# Nanobody design review: Immunity protein 50 from Jiangella

The target is Immunity protein 50 from Jiangella: MTPHSYAAFPSLHDVYLEDSWVLGVFPAEHEVTFRIEAVLTAAHPHYQPPKPGEQYCYALADLQIRSTAPIDHQLSGARPAVDRSGTSDLGNIDTFRPTGPSTWELRGDWGAVTVQHPHVDLALRGTTP

The starting nanobody, numbered sequentially along its chain, is: QVQLVESGGGLVQAGGSLRLSCAASGFTISDNAMWWYRQAPGKEREWVAAIDDDGSSTWYADSVKGRFTISRDNAKNTVYLQMNSLKPEDTAVYYCNVIIIDSSLYATRYWGQGTQVTVSA

The two are predicted to dock like this:
Amino acid sequence: MTPHSYAAFPSLHDVYLEDSWVLGVFPAEHEVTFRIEAVLTAAHPHYQPPKPGEQYCYALADLQIRSTAPIDHQLSGARPAVDRSGTSDLGNIDTFRPTGPSTWELRGDWGAVTVQHPHVDLALRGTTP
Amino acid sequence: QVQLVESGGGLVQAGGSLRLSCAASGFTISDNAMWWYRQAPGKEREWVAAIDDDGSSTWYADSVKGRFTISRDNAKNTVYLQMNSLKPEDTAVYYCNVIIIDSSLYATRYWGQGTQVTVSA
Repeated sequence: MTPHSYAAFPSLHDVYLEDSWVLGVFPAEHEVTFRIEAVLTAAHPHYQPPKPGEQYCYALADLQIRSTAPIDHQLSGARPAVDRSGTSDLGNIDTFRPTGPSTWELRGDWGAVTVQHPHVDLALRGTTP
Repeated sequence: QVQLVESGGGLVQAGGSLRLSCAASGFTISDNAMWWYRQAPGKEREWVAAIDDDGSSTWYADSVKGRFTISRDNAKNTVYLQMNSLKPEDTAVYYCNVIIIDSSLYATRYWGQGTQVTVSA
């Protein structure tokens, strides 16, 4: 099994971004923060069995991506997809993959972010209800 | 060809210390984050520690924080795990690994063969 490319960032080991829900995107010149309900896989240190009726273990988290180079934000006015609860959402992080030797791209319904030499942190804020 | 070779394991009494080494060849560690994992008998492999490509950030599993320190020596192409205040539950085979993204942008995970650490009560 080929690992997801973003597993190359230590803070994202045992996190499955493609089904994690984006709750907010907060851009800055050298940083972008994604507030997410992160899907933790069973090997994750903070994994707990999914709650009744849920497919995954979810944890509220801030995904923080930093670079010394300016980050290219293509955060459009695209309308959020309706989530499973009927509230507006921004979908998932559909891809987080390299597009060049030191260049990575994140993409989803919320738009796209291109970053050089990213430093990636995931700050867990707690379990979701 | 990518190769990782762990060493430094052994038998130690609880409270003792060991330093593990992971010697890399076939790539330079200066371009890559590096990890330590461990696997106790009858258990799944679990993550222990990680270090960023330039050493600016380190991460630890809660069970080892404050006791274990990951470090790198890029000149020797080697990653270390300093293990202090060892407990019997630290008994495991310890593995280093790396994920390398090649020129076709394909990611591949490589594991070492492991080194046994045994902590007696």

All structures and binding effects described here come from computation, and none has been measured.

## Candidate 1: Trp59 to Met

The binder's Trp59, in CDR2, rests against target Pro10. Think of its replacement by Met as a large downgrade to predicted binding. No reliable bound arrangement emerges, perhaps because a flexible chain cannot offer the flat face that an aromatic ring presents to proline. The starting design remains the current lead.

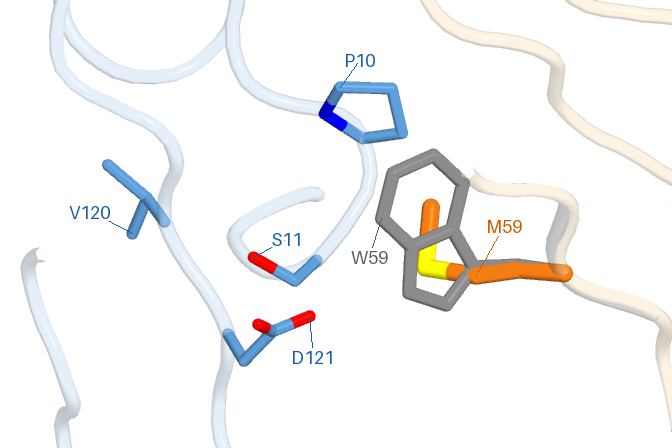
Trp59 to Met is overlaid on the earlier pose, with the old side chain gray, the new one orange, and target Pro10, Ser11, Val120 and Asp121 blue. Here and below, any dashes link polar atoms that lie close in one sampled model; the description keeps to bonds found in a majority of the models.

## Candidate 2: Leu105 to Gly

Leu105, in the binder's CDR3, lies along target Pro98, Thr99 and Gly100. With Gly here, interaction with the target is predicted to be disfavoured relative to the current lead. The binder's placement becomes uncertain. Glycine removes the side chain and loosens the backbone, and either change could be responsible.

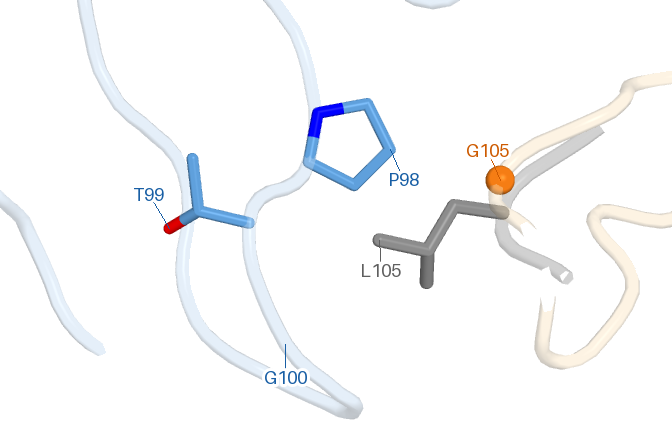
Leu105 to Gly is laid onto the earlier pose beside target Pro98, Thr99 and Gly100.

## Candidate 3: Trp59 to Asn

A small polar amide replaces the binder's ring over target Pro10. Predicted binding trails far behind that of the current lead. As with Met, the complex cannot be modelled with confidence, which again suggests that Pro10 favours an aromatic partner.

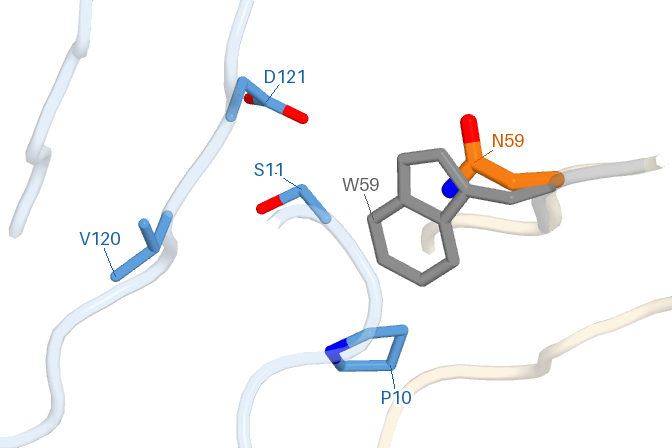
Trp59 to Asn is superimposed on the earlier pose, with target Pro10, Ser11, Val120 and Asp121.

## Candidate 4: Arg109 to His

Arg109 in CDR3 only grazes target Pro3. Think of His here as a major downgrade to computed binding. The candidate has no dependable docked position, and so faint an original contact does not explain so large a loss. Arg109 stays.

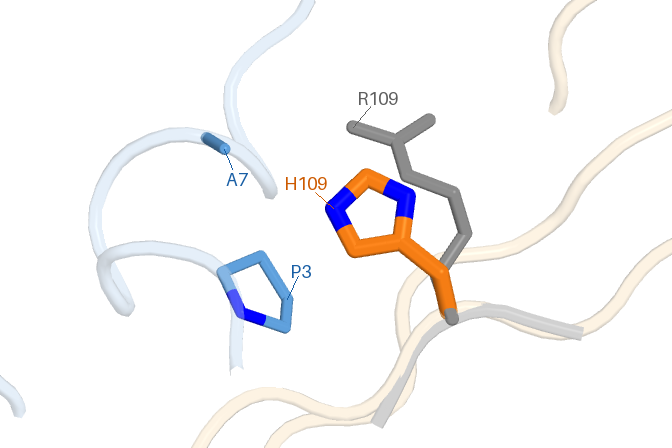
Arg109 to His is placed on the earlier pose near target Pro3 and Ala7.

## Candidate 5: Leu105 to Tyr and Tyr106 to Glu

In CDR3, Leu105 covers target Pro98 through Gly100, while Tyr106 touches and hydrogen-bonds to target Thr2. Under the double replacement, interaction with the target is predicted to be favoured, and this candidate becomes the current lead.

Tyr105 sits against target Pro98 and Gly100, Glu106 finds no lasting partner, and binder Ile101 loses contact with Pro98. The Thr2 hydrogen bond thus appears dispensable. A ring against proline is a plausible source of the gain, but neither replacement is tested alone.

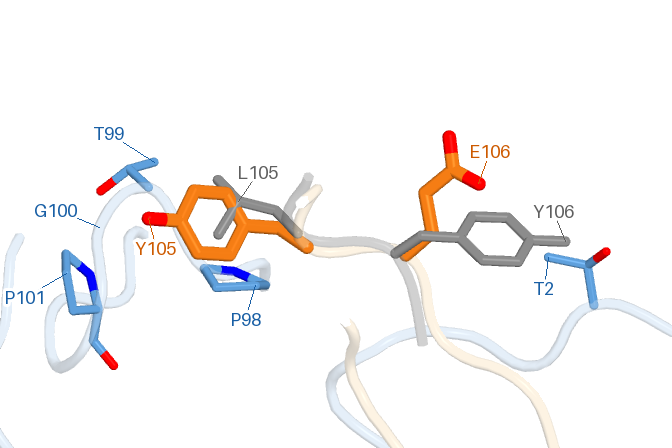
Leu105 to Tyr and Tyr106 to Glu appear with target Thr2 and Pro98 through Pro101.

## Candidate 6: Tyr105 to Asp and Arg109 to Trp

In the current lead, Tyr105 meets target Pro98 and Gly100, and Arg109 now leans on target Pro3. Modelled binding by this candidate falls far short of the lead's, and no trustworthy pose results. Asp may put charge against a largely nonpolar patch, or Trp may crowd Pro3; their effects cannot be separated.

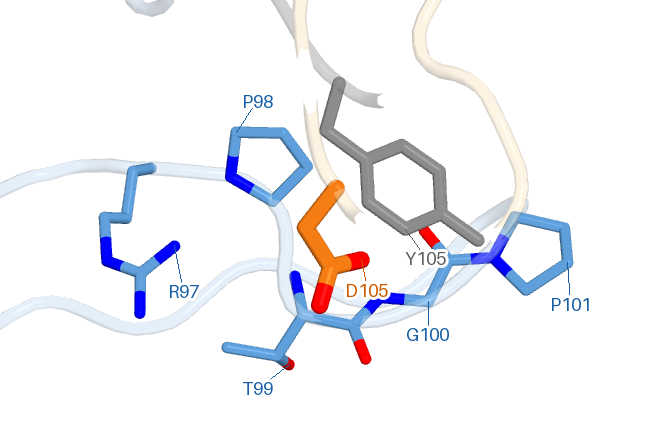
Tyr105 to Asp is shown with target Arg97 through Pro101.

## Candidate 7: Trp59 to His and Ile101 to Val

Binder Trp59 contacts target Pro10, and Ile101 in CDR3 nestles among target Ser5, Ala8 and Trp104. Think of this pair as a downgrade to predicted binding, so neither is kept.

His59 still rests on Pro10, consistent with a preference for rings there. The shorter Val101 merely brushes target Ser5, Ala8 and Pro98 and no longer reaches Trp104. Binder Tyr105 gains a backbone hydrogen bond to target Ser5, but reduced packing from either smaller residue may outweigh it.

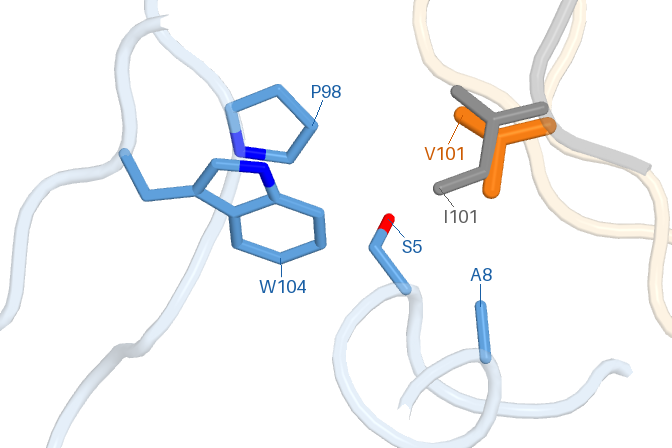
Ile101 to Val is shown among target Ser5, Ala8, Pro98 and Trp104.

## Candidate 8: Ile101 to Pro and Ala107 to Thr

Ile101 touches target Ser5, Ala8 and Trp104, and Ala107, also in CDR3, touches target Pro3. Under these replacements, interaction is expected to be strongly disfavoured relative to the current lead. The model yields no convincing complex. Proline could distort the loop and the branched Thr could crowd Pro3, though neither can be singled out.

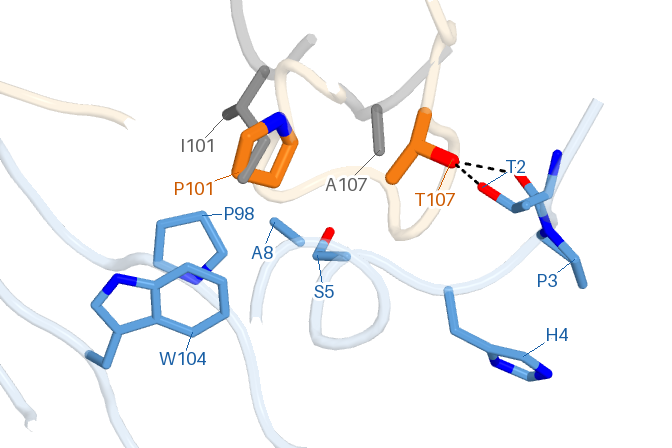
Ile101 to Pro and Ala107 to Thr appear with target Thr2 through Ser5, Ala8, Pro98 and Trp104.

## Candidate 9: Ala107 to Ser

This replacement adds a hydroxyl to the binder's small side chain beside target Pro3. Predicted binding surpasses that of the current lead, and Ser107 is carried forward. It hydrogen-bonds to the backbone of Pro3, and probably helps by supplying a polar partner with very little added bulk.

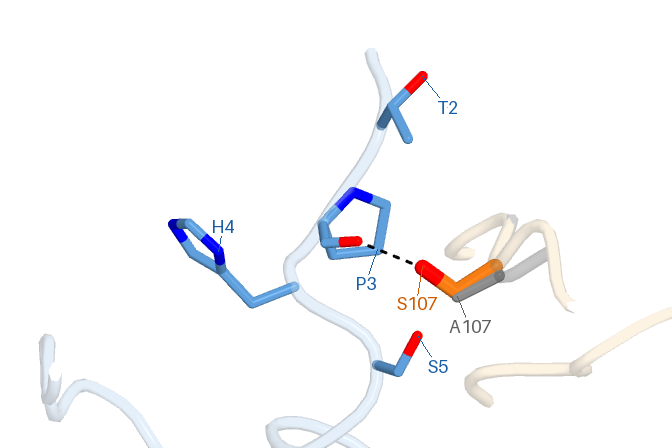
Ala107 to Ser is shown beside target Thr2, Pro3, His4 and Ser5.

## Candidate 10: Ser107 to Ile

The binder's Ser107 bonds to the backbone of target Pro3. Think of Ile in its place as a severe downgrade to modelled binding. No clear binding position is found. The Ile side chain cannot make the hydrogen bond and may be too bulky to lie so near the target's main chain.

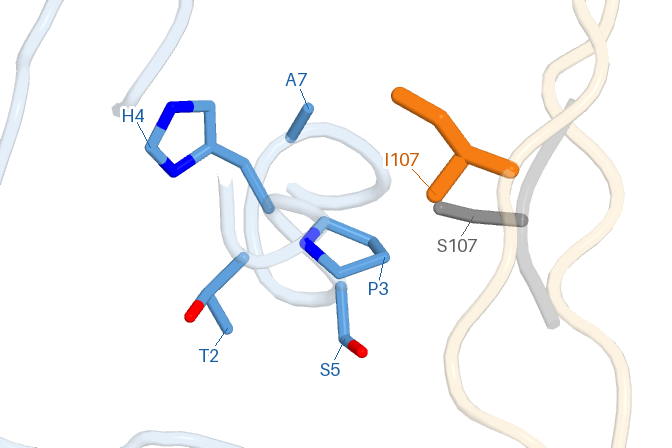
Ser107 to Ile is shown with target Thr2 through Ser5 and Ala7.

## Candidate 11: Ile99 to Leu and Tyr105 to Ser

Ile99 in CDR3 fits against target Pro3, Ala7 and Ala8, while Tyr105 covers target Pro98 and Gly100. With both replaced, interaction is predicted to be disfavoured, and the current lead stands.

Leu99 keeps the same partners, Ser105 hydrogen-bonds to the Pro98 backbone, and binder Ile101 regains contact with Pro98. However, binder Trp35 loses target Ala7, and framework Tyr37 loses its hydrogen bond and packing with target Asp14. The cost may lie in these distant losses or in the missing ring at binder position 105.

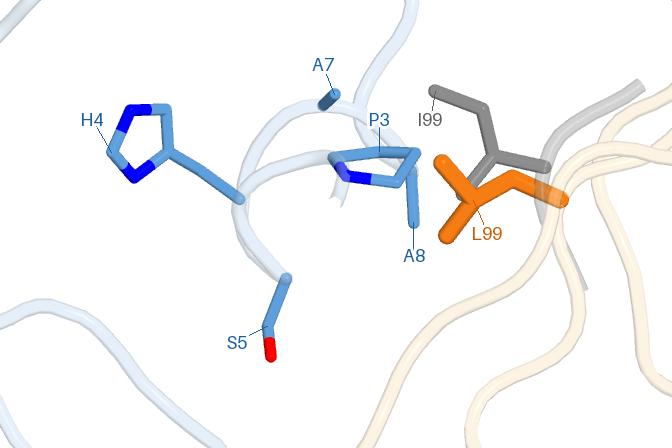
Ile99 to Leu is shown with target Pro3, His4, Ser5, Ala7 and Ala8.

## Candidate 12: Asp54 to Glu

Asp54 in CDR2 has no persistent contact with the target, and Glu lengthens it while keeping the charge. Computed binding trails that of the current lead by a wide margin.

Glu54 also lacks a steady partner. Elsewhere, binder Trp35 and Tyr37 stop packing against target Ala7 and Asp14 respectively, and framework Trp47 loses its main-chain hydrogen bond with target Ala43. The binder may have shifted, but local contacts do not explain why.

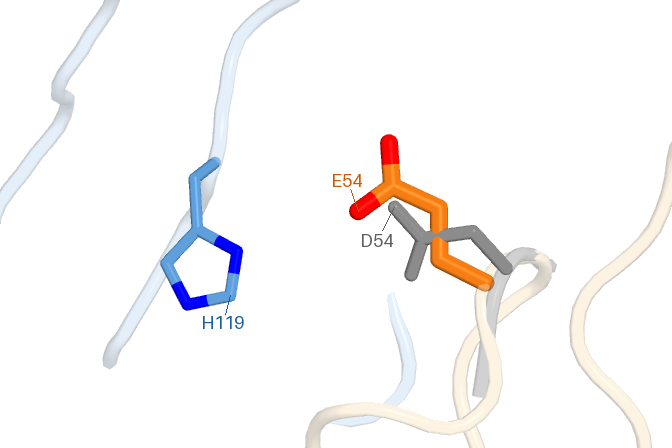
Asp54 to Glu is shown with target His119.

## Candidate 13: Trp35 to Phe

Trp35 in CDR1 spans target Ala7, Ala8 and Pro10. Think of Phe here as a large upgrade to predicted binding, making this candidate the current lead. Phe35 retains Ala8 and Pro10 but gives up Ala7. The smaller ring may seat more comfortably, although the contacts alone do not account for the gain.

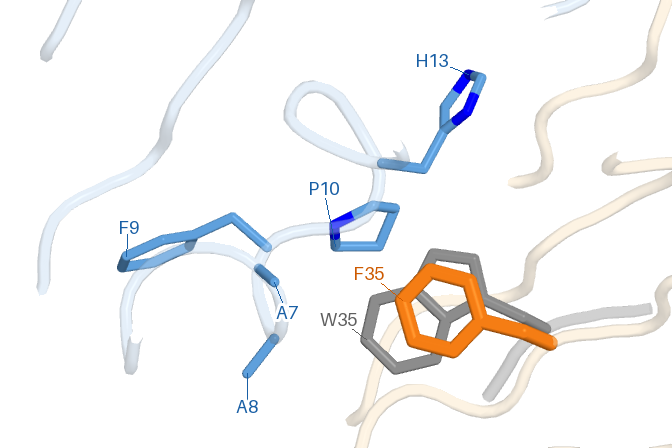
Trp35 to Phe is shown with target Ala7 through Pro10 and His13.

## Candidate 14: Ala50 to Met

Ala50 in CDR2 touches target Pro10, as do binder Phe35 and Trp59. Under the Met replacement, interaction is predicted to be heavily disfavoured. The binder cannot be placed reliably, probably because a long side chain overfills the space around Pro10. Ala50 stays.

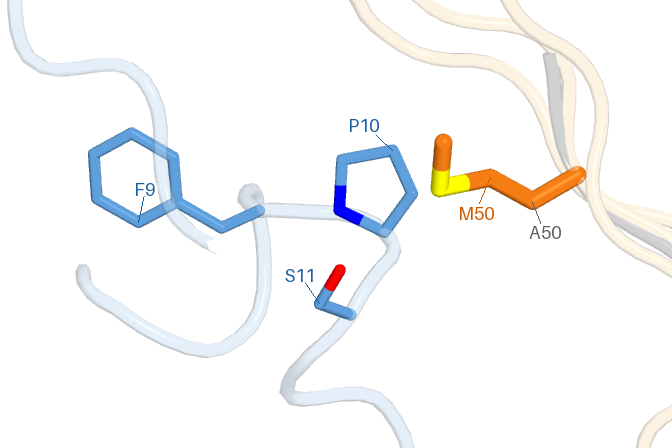
Ala50 to Met is overlaid on the earlier pose beside target Phe9, Pro10 and Ser11.

## Candidate 15: Ser107 to Arg

In the current lead, Ser107 hydrogen-bonds to target Ser5. Predicted binding with Arg here falls well below the lead's, and no credible complex forms. Arg can donate hydrogen bonds, so the likely problem is size, as with Ile, though its charge may contribute.

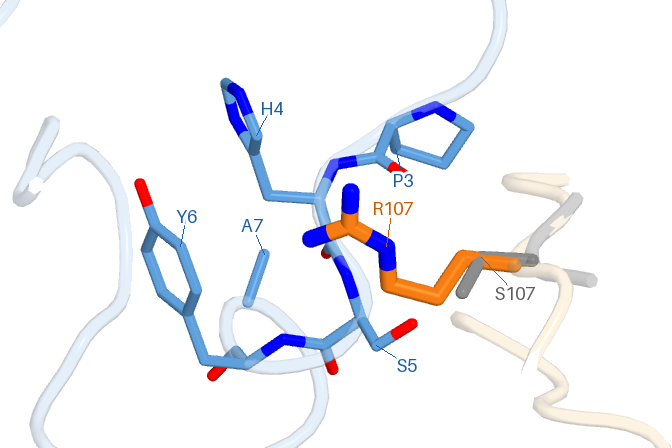
Ser107 to Arg is laid onto the earlier pose beside target Pro3 through Ala7.

## The final design and what the predictions favour

Candidate 13 is the best overall, with a confidently modelled interface and predicted binding far above that of the start. It carries Trp35 to Phe, Leu105 to Tyr, Tyr106 to Glu and Ala107 to Ser.

Its sequence is: QVQLVESGGGLVQAGGSLRLSCAASGFTISDNAMFWYRQAPGKEREWVAAIDDDGSSTWYADSVKGRFTISRDNAKNTVYLQMNSLKPEDTAVYYCNVIIIDSSYESTRYWGQGTQVTVSA

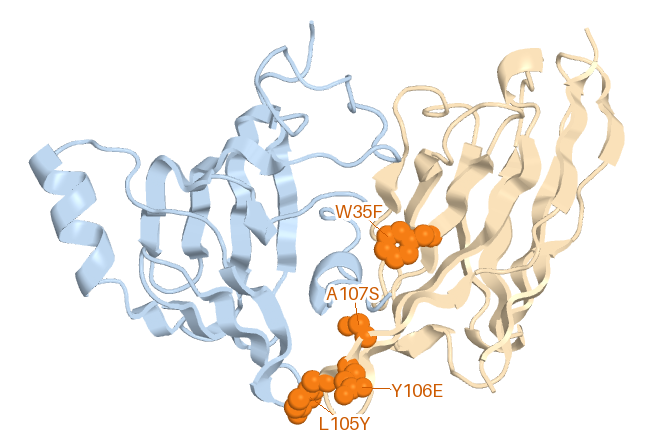
The final complex shows the target in pale blue and the binder in pale orange, with side chains that differ from the start as orange spheres.

The predictions favour a binder that surrounds target Pro10 with rings and small side chains: Phe at 35, Trp at 59 and Ala at 50, alongside the unvaried Ala33. The framework extends this surface, with Tyr37 on target Asp14 and Ala43, Trp47 on target His13, Ala43 and Pro45, and Ala61 on Pro45, though no alternatives are tested there.

In CDR3, they favour Ile99 against target Pro3, Ala7 and Ala8, and Ile101 against target Ser5 and Trp104. Tyr105 covers target Pro98 through Gly100. Evidence for these choices comes mostly from paired replacements. The case is more direct at binder position 107, where a small hydrogen-bonding side chain suits the target's N-terminal segment.

In the binder, the predictions argue against nonaromatic residues at 59, bulk at 50 or 107, and stripping the side chain from 105. They also favour keeping Asp54 and Arg109, where even modest-looking replacements carry large predicted costs despite little or no direct contact.